The target is a KilA-N domain-containing protein from Gammaproteobacteria, possibly just one domain of it. The site spans helices, strands and loops, mixing positively charged side chains with hydrophobic patches.

Target sequence: MNIIKFDFKGHQVGFNDDGWINATEAASRFGKRPNDWLILPDTVNYINALESTYQKIPYVKTSRARKDRGGGTWIHPKLAVRFARWLSVDFEIWCRAT

The binder is an antibody Fv, which starts as: VH: EVQLVQSGAEVKKPGASVKVSCKASGYIFTYFYMYWVRQAPGQGLEWIGEIDIQEDETNFNEKFKSRATLTVDTSTSTAYLELSSLRSEDTAVYYCARGPELDYWGQGTLVTVSS VL: DIQMTQSPSSLSASVGDRVTITCKASQNVDDDLAWFQQKPGKAPKGLIRSGSRRFSGVPSRFSGSGSGTDFTLTISSLQPEDFATYYCQQNYDDSVTFGQGTKVEIK

Predicted starting complex, target first:
């Protein structure tokens, strides 16, 4: 897995070749974790809608690997903007431009 | 709300096998690991193993590797631990817990192994 | 295998006391260290993850510090509901081990 780092306000945020975002890395900046977002009913409903509308694929992948080898929770591009909105308005806008 | 509901208590004889179930609800089952941890009476916590449900890959504590099997049924959002060749030392409460951060735990399943 | 050693094995303290529990790893675990609380007859409950980060809903009197091999759980002002056994847990690489536990008794 190739990881490309982009700078957001002095913090690096990792993306893979398919545009997935390292949500663990991004959320840690805000003192949050993706797992707290993934249990929200609205998030579950949104993921189910993605599966029915587009593709029945995983939109979230969790890796137990070490942080420097891509460990953490990774989020598909179609879900990433909604995740970013949960973190902050500024981060959401940045993700949309990327 | 997230819930992990385990199967009921079991009494087994030495040499038998046991299969404990753990039904998950309130989250997307395949997005997380499932861990299995046990606790003998009056003792501490002991990791048995984990399963990456999305990739169907397992990793075990070496102590249990030859006797433990972790499986899932994604259609029912249920994880299973099977432990074979039971001994009295296997008497414990067996827990499932959602991984990798173990943020939600099942209620525990008491397995008693006695002759 | 990475061994996790907690100190002390048990302690008694009064409400309002500052309680410190330590956990030593036999080798480096970076910050892949968590703390759990367990009350009799109940499943463990997560307190601290990643060495120092509280799980959602955990009171601020619980704090974690350390990295590498030496970690500390601190309860800044002990409350009656904090009677429990506390476990550290490492999740570094492909192994998981728990400390042996520290029983905290409220006097």
């Amino acid at each position: 897995m190739n990881i490309i780092k982009f700078d957001f306000k002095g913090h690096q945020v990792g993306f893979n070749d398919d545009g997935w975002i390292n949500a663990t890395e991004a959320a840690s900046r805000f003192g949050k974790r993706p797992n707290d977002w993934l249990i929200l009913p609205d998030t579950v409903n949104y993921i189910n809608a993605l599966e029915s509308t587009y593709q029945k694929i995983p939109y979230v992948k969790t890796s137990r690997a070490r942080k420097d080898r891509g460990g953490g929770t990774w989020i598909h591009p179609k879900l990433a903007v909604r995740f970013a909105r949960w973190l902050s308005v500024d981060f959401e806008i940045w993700c949309r431009a990327t | 709300e997230v819930q992990l509901v385990q199967s009921g208590a079991e009494v087994k004889k030495p040499g038998a096998s046991v299969k404990v179930s753990c039904k998950a609800s309130g989250y997307i089952f395949t997005y997380f690991y499932m861990y299995w941890v046990r606790q003998a009476p009056g003792q501490g916590l002991e990791w048995i193993g984990e399963i990456d449900i999305q990739e169907d890959e397992t990793n075990f504590n070496e102590k249990f590797k030859s006797r433990a099997t972790l499986t899932v049924d994604t259609s029912t959002s249920t994880a299973y631990l099977e432990l074979s060749s039971l001994r009295s030392e296997d008497t414990a409460v067996y827990y499932c817990a959602r991984g990798p951060e173990l943020d939600y735990w099942g209620q525990g399943t008491l397995v008693t192994v006695s002759s | 295998d990475i061994q996790m050693t907690q100190s002390p094995s048990s302690l008694s303290a009064s409400v309002g006391d500052r309680v410190t529990i330590t956990c030593k790893a036999s080798q480096n675990v970076d910050d892949d260290l968590a703390w759990f609380q367990q009350k009799p007859g109940k499943a463990p409950k997560g307190l601290i993850r990643s060495g120092s980060r509280r799980f959602s809903g955990v009171p601020s009197r619980f704090s974690g510090s350390g990295s590498g091999t030496d970690f500390t759980l601190t309860i800044s002002s002990l409350q009656p509901e904090d009677f429990a056994t506390y476990y550290c847990q490492q999740n570094y690489d492909d192994s998981v081990t728990f400390g042996q536990g520290t029983k905290v008794e409220i006097k």

H: and L: mark its heavy and light chains, and target residues have no prefix. Numbering is sequential along each chain. All structures and binding outcomes here are computer predictions, not measurements.

## H:Y27I+H:Y31T

In CDR-H1, H:Y27 grazes I39, while H:Y31 packs against I47, P58 and V60 and hydrogen-bonds to the Y59 backbone. Does H:Y27I+H:Y31T retain, exceed or fall short of the starting design's binding?

It is predicted to fall short. H:I27 packs on I39, but H:T31 keeps only V60 and adds a backbone hydrogen bond to T62. Threonine is probably too short to cover the tyrosine's patch. The start remains the working design.

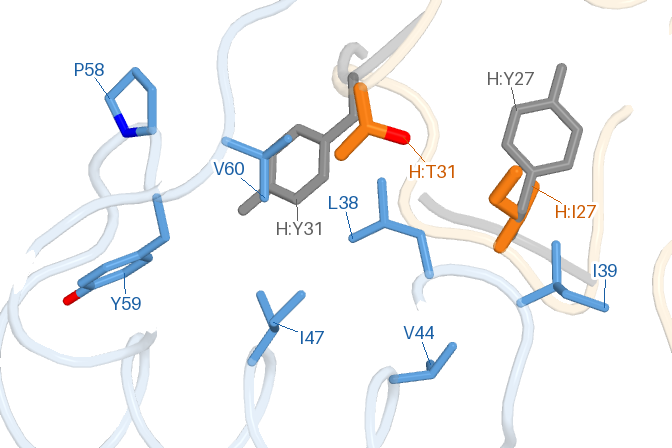
H:Y27I+H:Y31T near I39, I47, Y59 and V60, with old side chains gray, new ones orange and target residues blue. Each close-up shows one of several predicted models, with close polar atoms joined by dashes; the text follows the consensus of the predictions, so the two can differ.

## H:Y33F+H:P100T

H:Y33 in CDR-H1 rests on T62 and R64, and H:P100 in CDR-H3 on T62. Should you prioritize H:Y33F+H:P100T?

Yes, predicted binding rises, and both mutations join the working design. H:F33 keeps both contacts, so the hydroxyl seems dispensable. H:T100 only brushes T62, and H:Y35 loses its hydrogen bond to R64. These contacts do not explain the gain.

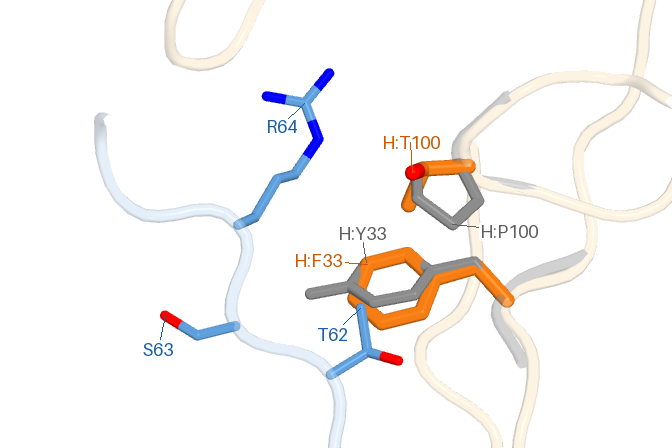
H:Y33F+H:P100T beside T62, S63 and R64.

## H:E50K+L:V96Q

H:E50 in CDR-H2 forms a salt bridge with R64, while L:V96 in CDR-L3 has no steady contact. Is binding enhanced by H:E50K+L:V96Q?

No, it is diminished in the model. H:K50 puts a positive charge beside R64, which also loses hydrogen bonds to L:N91 and L:D93. L:Q96 still makes no lasting contact, so repulsion is the likelier cause.

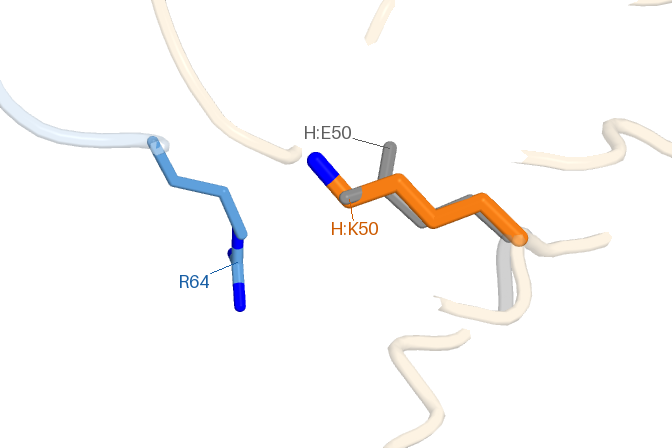
H:E50K next to R64.

## H:D103F+L:Y92E

H:D103 in CDR-H3 packs and forms a salt bridge with R33. L:Y92 in CDR-L3 packs and hydrogen-bonds with R66. How does H:D103F+L:Y92E affect recognition?

Predicted recognition suffers. L:E92 gains a salt bridge with R66, but H:F103 lets go of the target. The new charge pair apparently cannot make up for the one lost at R33.

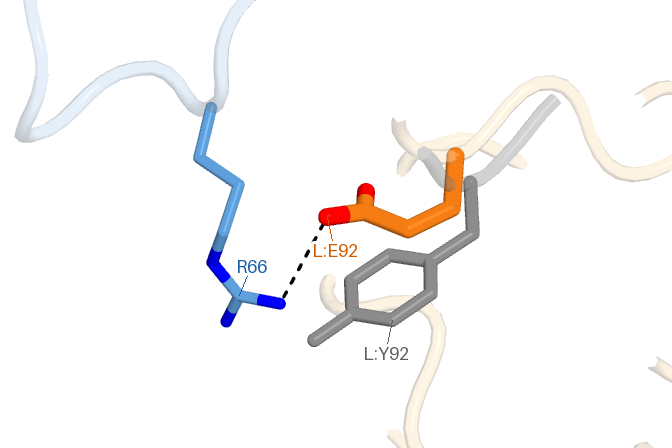
L:Y92E next to R66.

## H:Y27F+H:Y31M

H:Y27 still grazes I39, and H:Y31 contacts I47, V60 and the Y59 backbone. What happens to binding with H:Y27F+H:Y31M?

It is predicted to drop sharply. The variant has no reliable placement, so its contacts cannot be read. Methionine lacks tyrosine's ring and hydroxyl, but either mutation could be responsible.

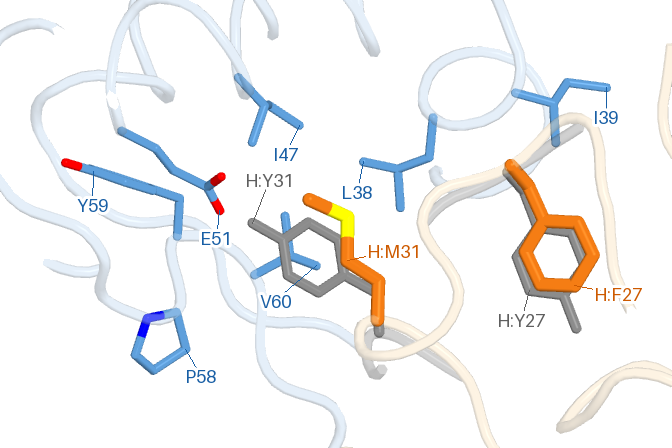
H:Y27F+H:Y31M near I39, I47, Y59 and V60.

## H:E101T+L:S95W

H:E101 in CDR-H3 forms another salt bridge with R33, while L:S95 in CDR-L3 makes no steady contact. Does H:E101T+L:S95W match, beat or trail the working design?

It trails far behind in predicted binding. H:T101 merely skims N35, and L:W95 skims R64. Besides the salt bridge, R33 loses its packing with H:D103 and L:F55. Removing the acid may loosen this whole cluster, though the bulky tryptophan could contribute.

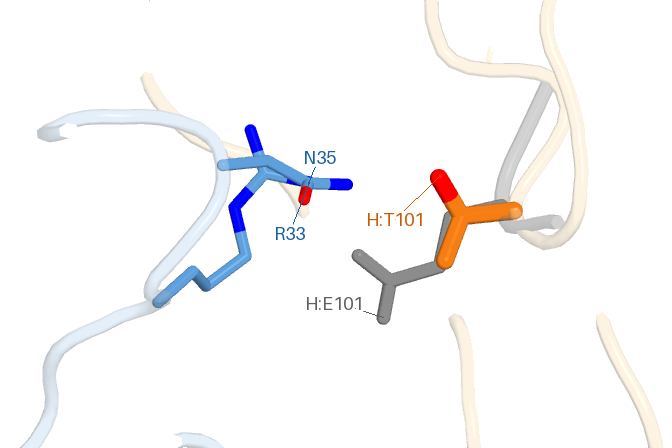
H:E101T near R33 and N35.

## H:F32E+L:R53K

H:F32 in CDR-H1 packs against N35 and L38, and L:R53 in CDR-L2 lightly touches S28 and G31. Is H:F32E+L:R53K worth prioritizing?

Yes, computed binding rises, and both mutations are carried forward. H:E32 hydrogen-bonds to N35, as does H:R98, and H:Y104 settles against I39. L:K53 just brushes S28. The amide of N35 plausibly prefers polar partners to a ring, although the lysine's share is unknown.

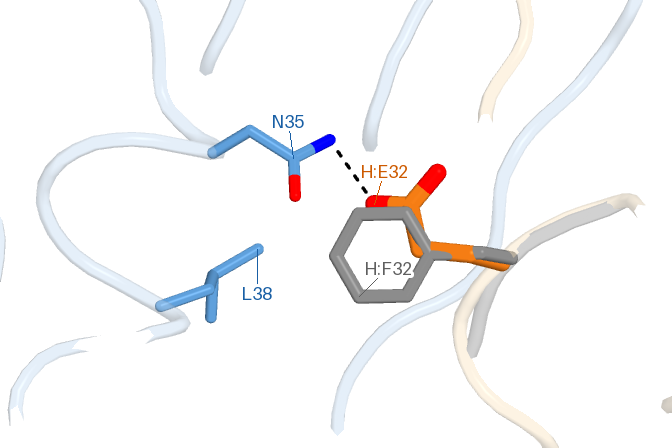
H:F32E beside N35 and L38.

## H:E32W+H:E50Y

H:E32 now hydrogen-bonds to N35, and H:E50 pairs with R64. Does H:E32W+H:E50Y enhance binding?

No, predicted binding is greatly diminished, and no convincing complex emerges. Two acids give way to large aromatics, which may both remove polar links and crowd the interface.

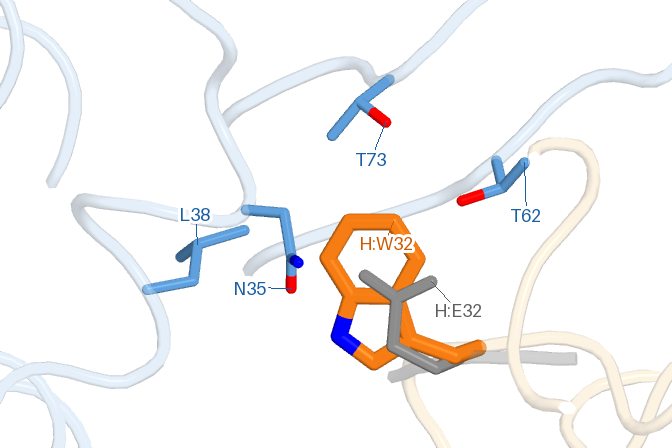
H:E32W near N35, L38 and T62.

## H:Y27F+L:F55K

H:Y27 lightly contacts I39 and V44, while L:F55 in CDR-L2 lies against R33. What does H:Y27F+L:F55K do to recognition?

Recognition suffers badly in the prediction, which leaves the binder's position uncertain. Lysine beside R33 would replace packing with repulsion. However, H:Y27F also appeared in an earlier steep drop, so it cannot be assumed harmless.

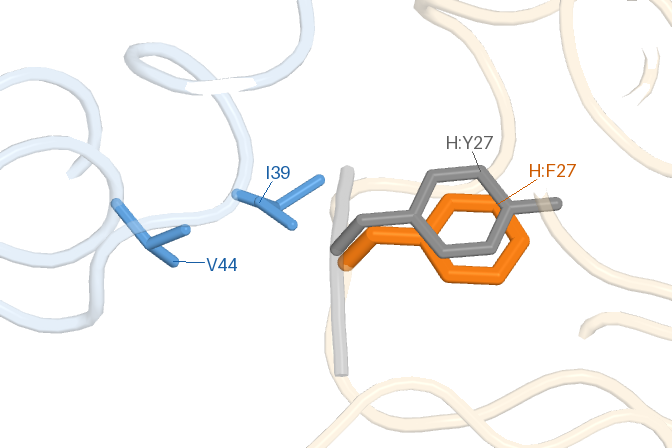
H:Y27F near I39 and V44, with the variant laid onto the earlier design's pose.

## H:Y31F+H:R98S

H:Y31 covers I47, P58 and V60 and bonds to the Y59 backbone. H:R98 in CDR-H3 hydrogen-bonds to N35. Where does binding go with H:Y31F+H:R98S?

It is expected to go far down. H:F31 keeps I47 and V60 and gains a backbone bond to T62, but loses P58 and Y59. H:S98 makes no stable contact, H:E32 releases N35, and R33 loses packing with H:D103 and L:F55. Both the tyrosine hydroxyl and the arginine may help seat the binder.

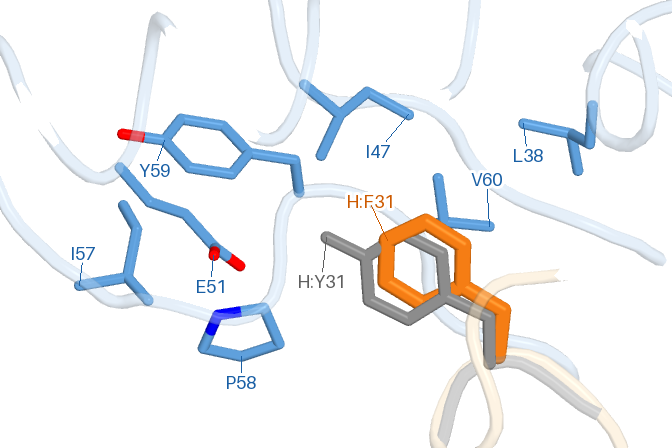
H:Y31F among I47, P58, Y59 and V60.

## H:Y35N+L:F55L

H:Y35 in CDR-H1 now only grazes R64, and L:F55 packs on R33. Does H:Y35N+L:F55L retain, exceed or fall short of the working design's binding?

The model has it falling short. H:N35 is out of steady contact, and L:L55 hardly reaches R33. Hydrogen bonds to R64 are lost, and H:D103 replaces H:E32 as a partner of the target's N35. A flat ring probably supports R33 better than leucine does, though shrinking H:Y35 may also matter.

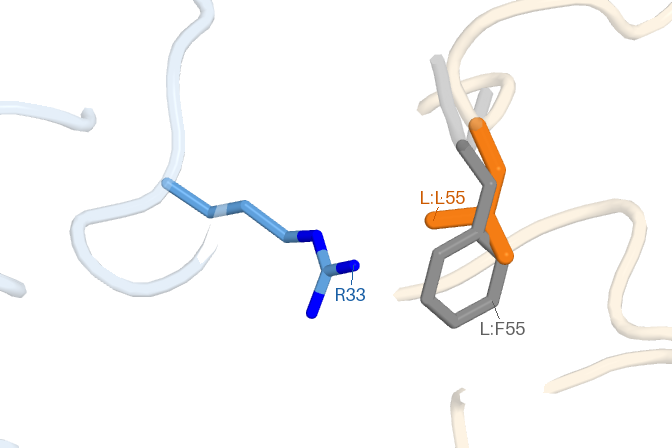
L:F55L next to R33.

## H:E32F+H:F33Y

H:E32 bonds to N35, and H:F33 rests on T62 and R64. Should you prioritize H:E32F+H:F33Y, which restores both starting residues?

No, predicted binding falls. H:Y33 makes the same contacts as phenylalanine, while H:F32 returns to N35 and L38. H:R98 loses N35 and sits near the like-charged R33, and H:Y104 leaves I39. This undoes the earlier rearrangement and points toward H:E32, without isolating it.

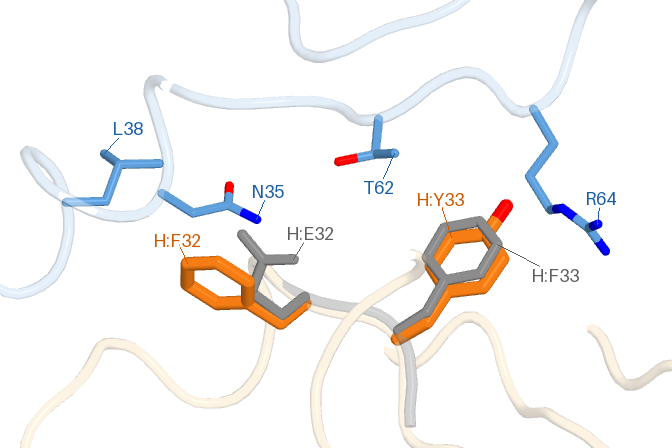
H:E32F+H:F33Y near N35, L38, T62 and R64.

## H:I28K+H:E50D

H:I28 in CDR-H1 packs on I47, and H:E50 packs and pairs with R64. Is binding enhanced by H:I28K+H:E50D?

Yes, it is predicted to be enhanced, and both mutations enter the working design. H:K28 still packs on I47 and adds a hydrogen bond to N48 and a salt bridge with E51. Lysine's greasy stem and charged tip seem to suit this mixed surface.

H:D50 keeps its salt bridge, and L:D94 now packs on R64. The hydrogen bonds from L:N91 and L:D93 to R64 disappear, so they appear expendable.

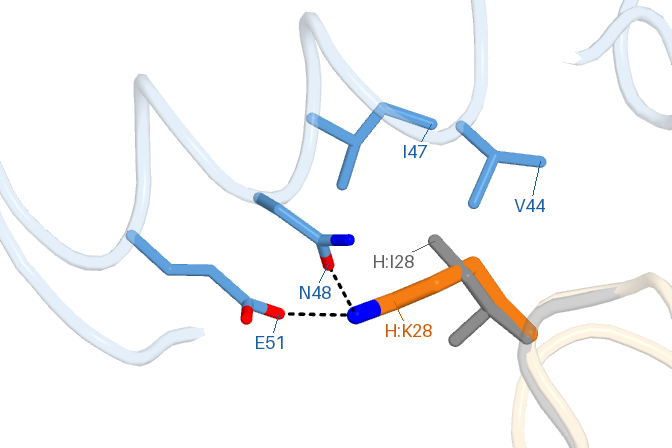
H:I28K beside V44, I47, N48 and E51.

## H:D52G+H:E101V

H:D52 in CDR-H2 brushes T62 and R64, while H:E101 pairs with R33. How does recognition respond to H:D52G+H:E101V?

It is predicted to suffer severely, with no dependable binding arrangement. Valine, like threonine before it, cannot form the salt bridge with R33, a plausible shared cause. Glycine may also loosen CDR-H2.

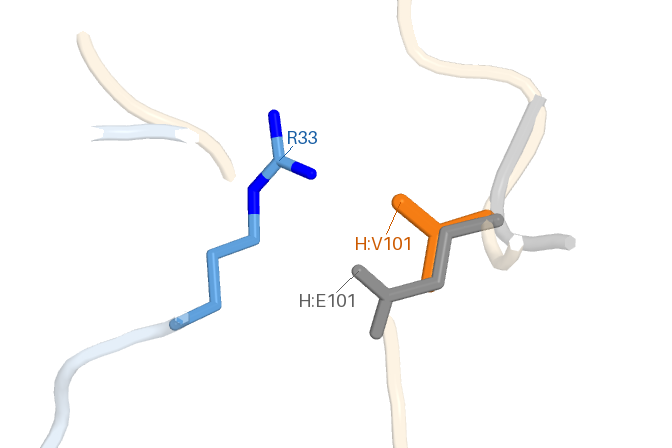
H:E101V near R33, with the variant laid onto the earlier design's pose.

## L:S56I+L:D94M

L:S56 in CDR-L2 skims D36, and L:D94 in CDR-L3 packs on R64. What happens to binding with L:S56I+L:D94M?

Predicted binding stays about the same, so the working design is unchanged. L:I56 packs on D36, L:M94 keeps the R64 contact, and the H:E57 backbone bonds to R64, while H:R98 sits near R33. Both positions may be tolerant, or small gains and losses may cancel.

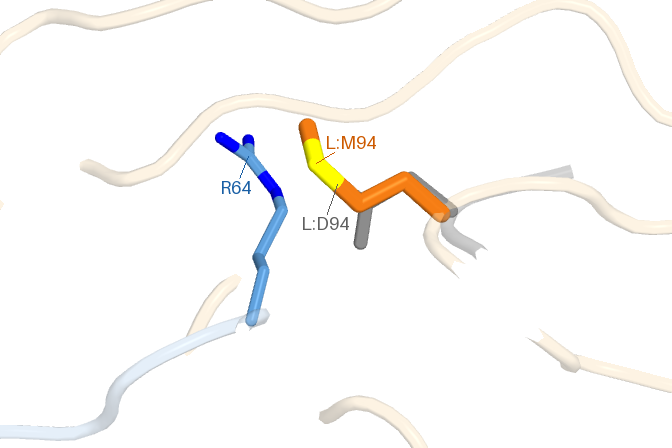
L:D94M next to R64.

## What the target wants

The best design carries H:I28K+H:F32E+H:Y33F+H:E50D+H:P100T+L:R53K. Its predicted binding is far better than the start's, with moderate confidence in the modelled interface.

Its sequence is: VH: EVQLVQSGAEVKKPGASVKVSCKASGYKFTYEFMYWVRQAPGQGLEWIGDIDIQEDETNFNEKFKSRATLTVDTSTSTAYLELSSLRSEDTAVYYCARGTELDYWGQGTLVTVSS VL: DIQMTQSPSSLSASVGDRVTITCKASQNVDDDLAWFQQKPGKAPKGLIRSGSKRFSGVPSRFSGSGSGTDFTLTISSLQPEDFATYYCQQNYDDSVTFGQGTKVEIK

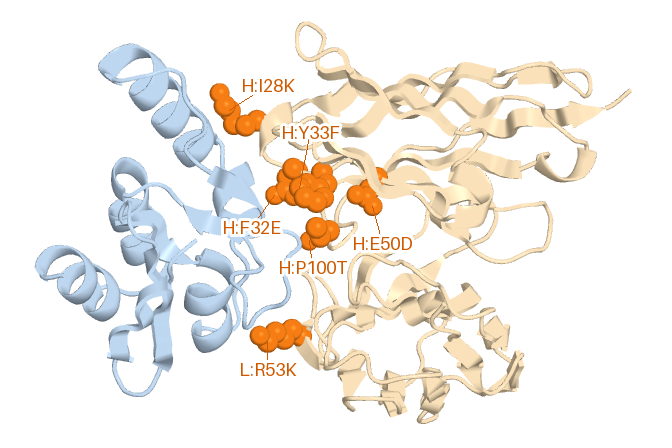
The whole final complex, with the target pale blue, the binder pale orange and side chains that differ from the start as orange spheres.

Because mutations came in pairs, preferences at single positions are inferences. The predictions favor acids facing the target's arginines: H:E101 and H:D103 at R33, supported by the ring of L:F55, and an acid at position H:50 for R64, with H:F33 packed alongside. L:D31 and L:D32 also pair with K67, though neither was varied.

Elsewhere they favor hydrogen-bonding partners for N35, supplied by H:E32 and H:R98, and a lysine at H:28 that spans I47, N48 and E51. Tyrosine suits H:31, covering I47 and V60 while bonding to the Y59 backbone.

They argue against placing lysine beside R33 or R64, trading the key acids for uncharged residues, and replacing H:Y27, H:Y31 or L:F55, since every variant that did so is predicted to bind less well.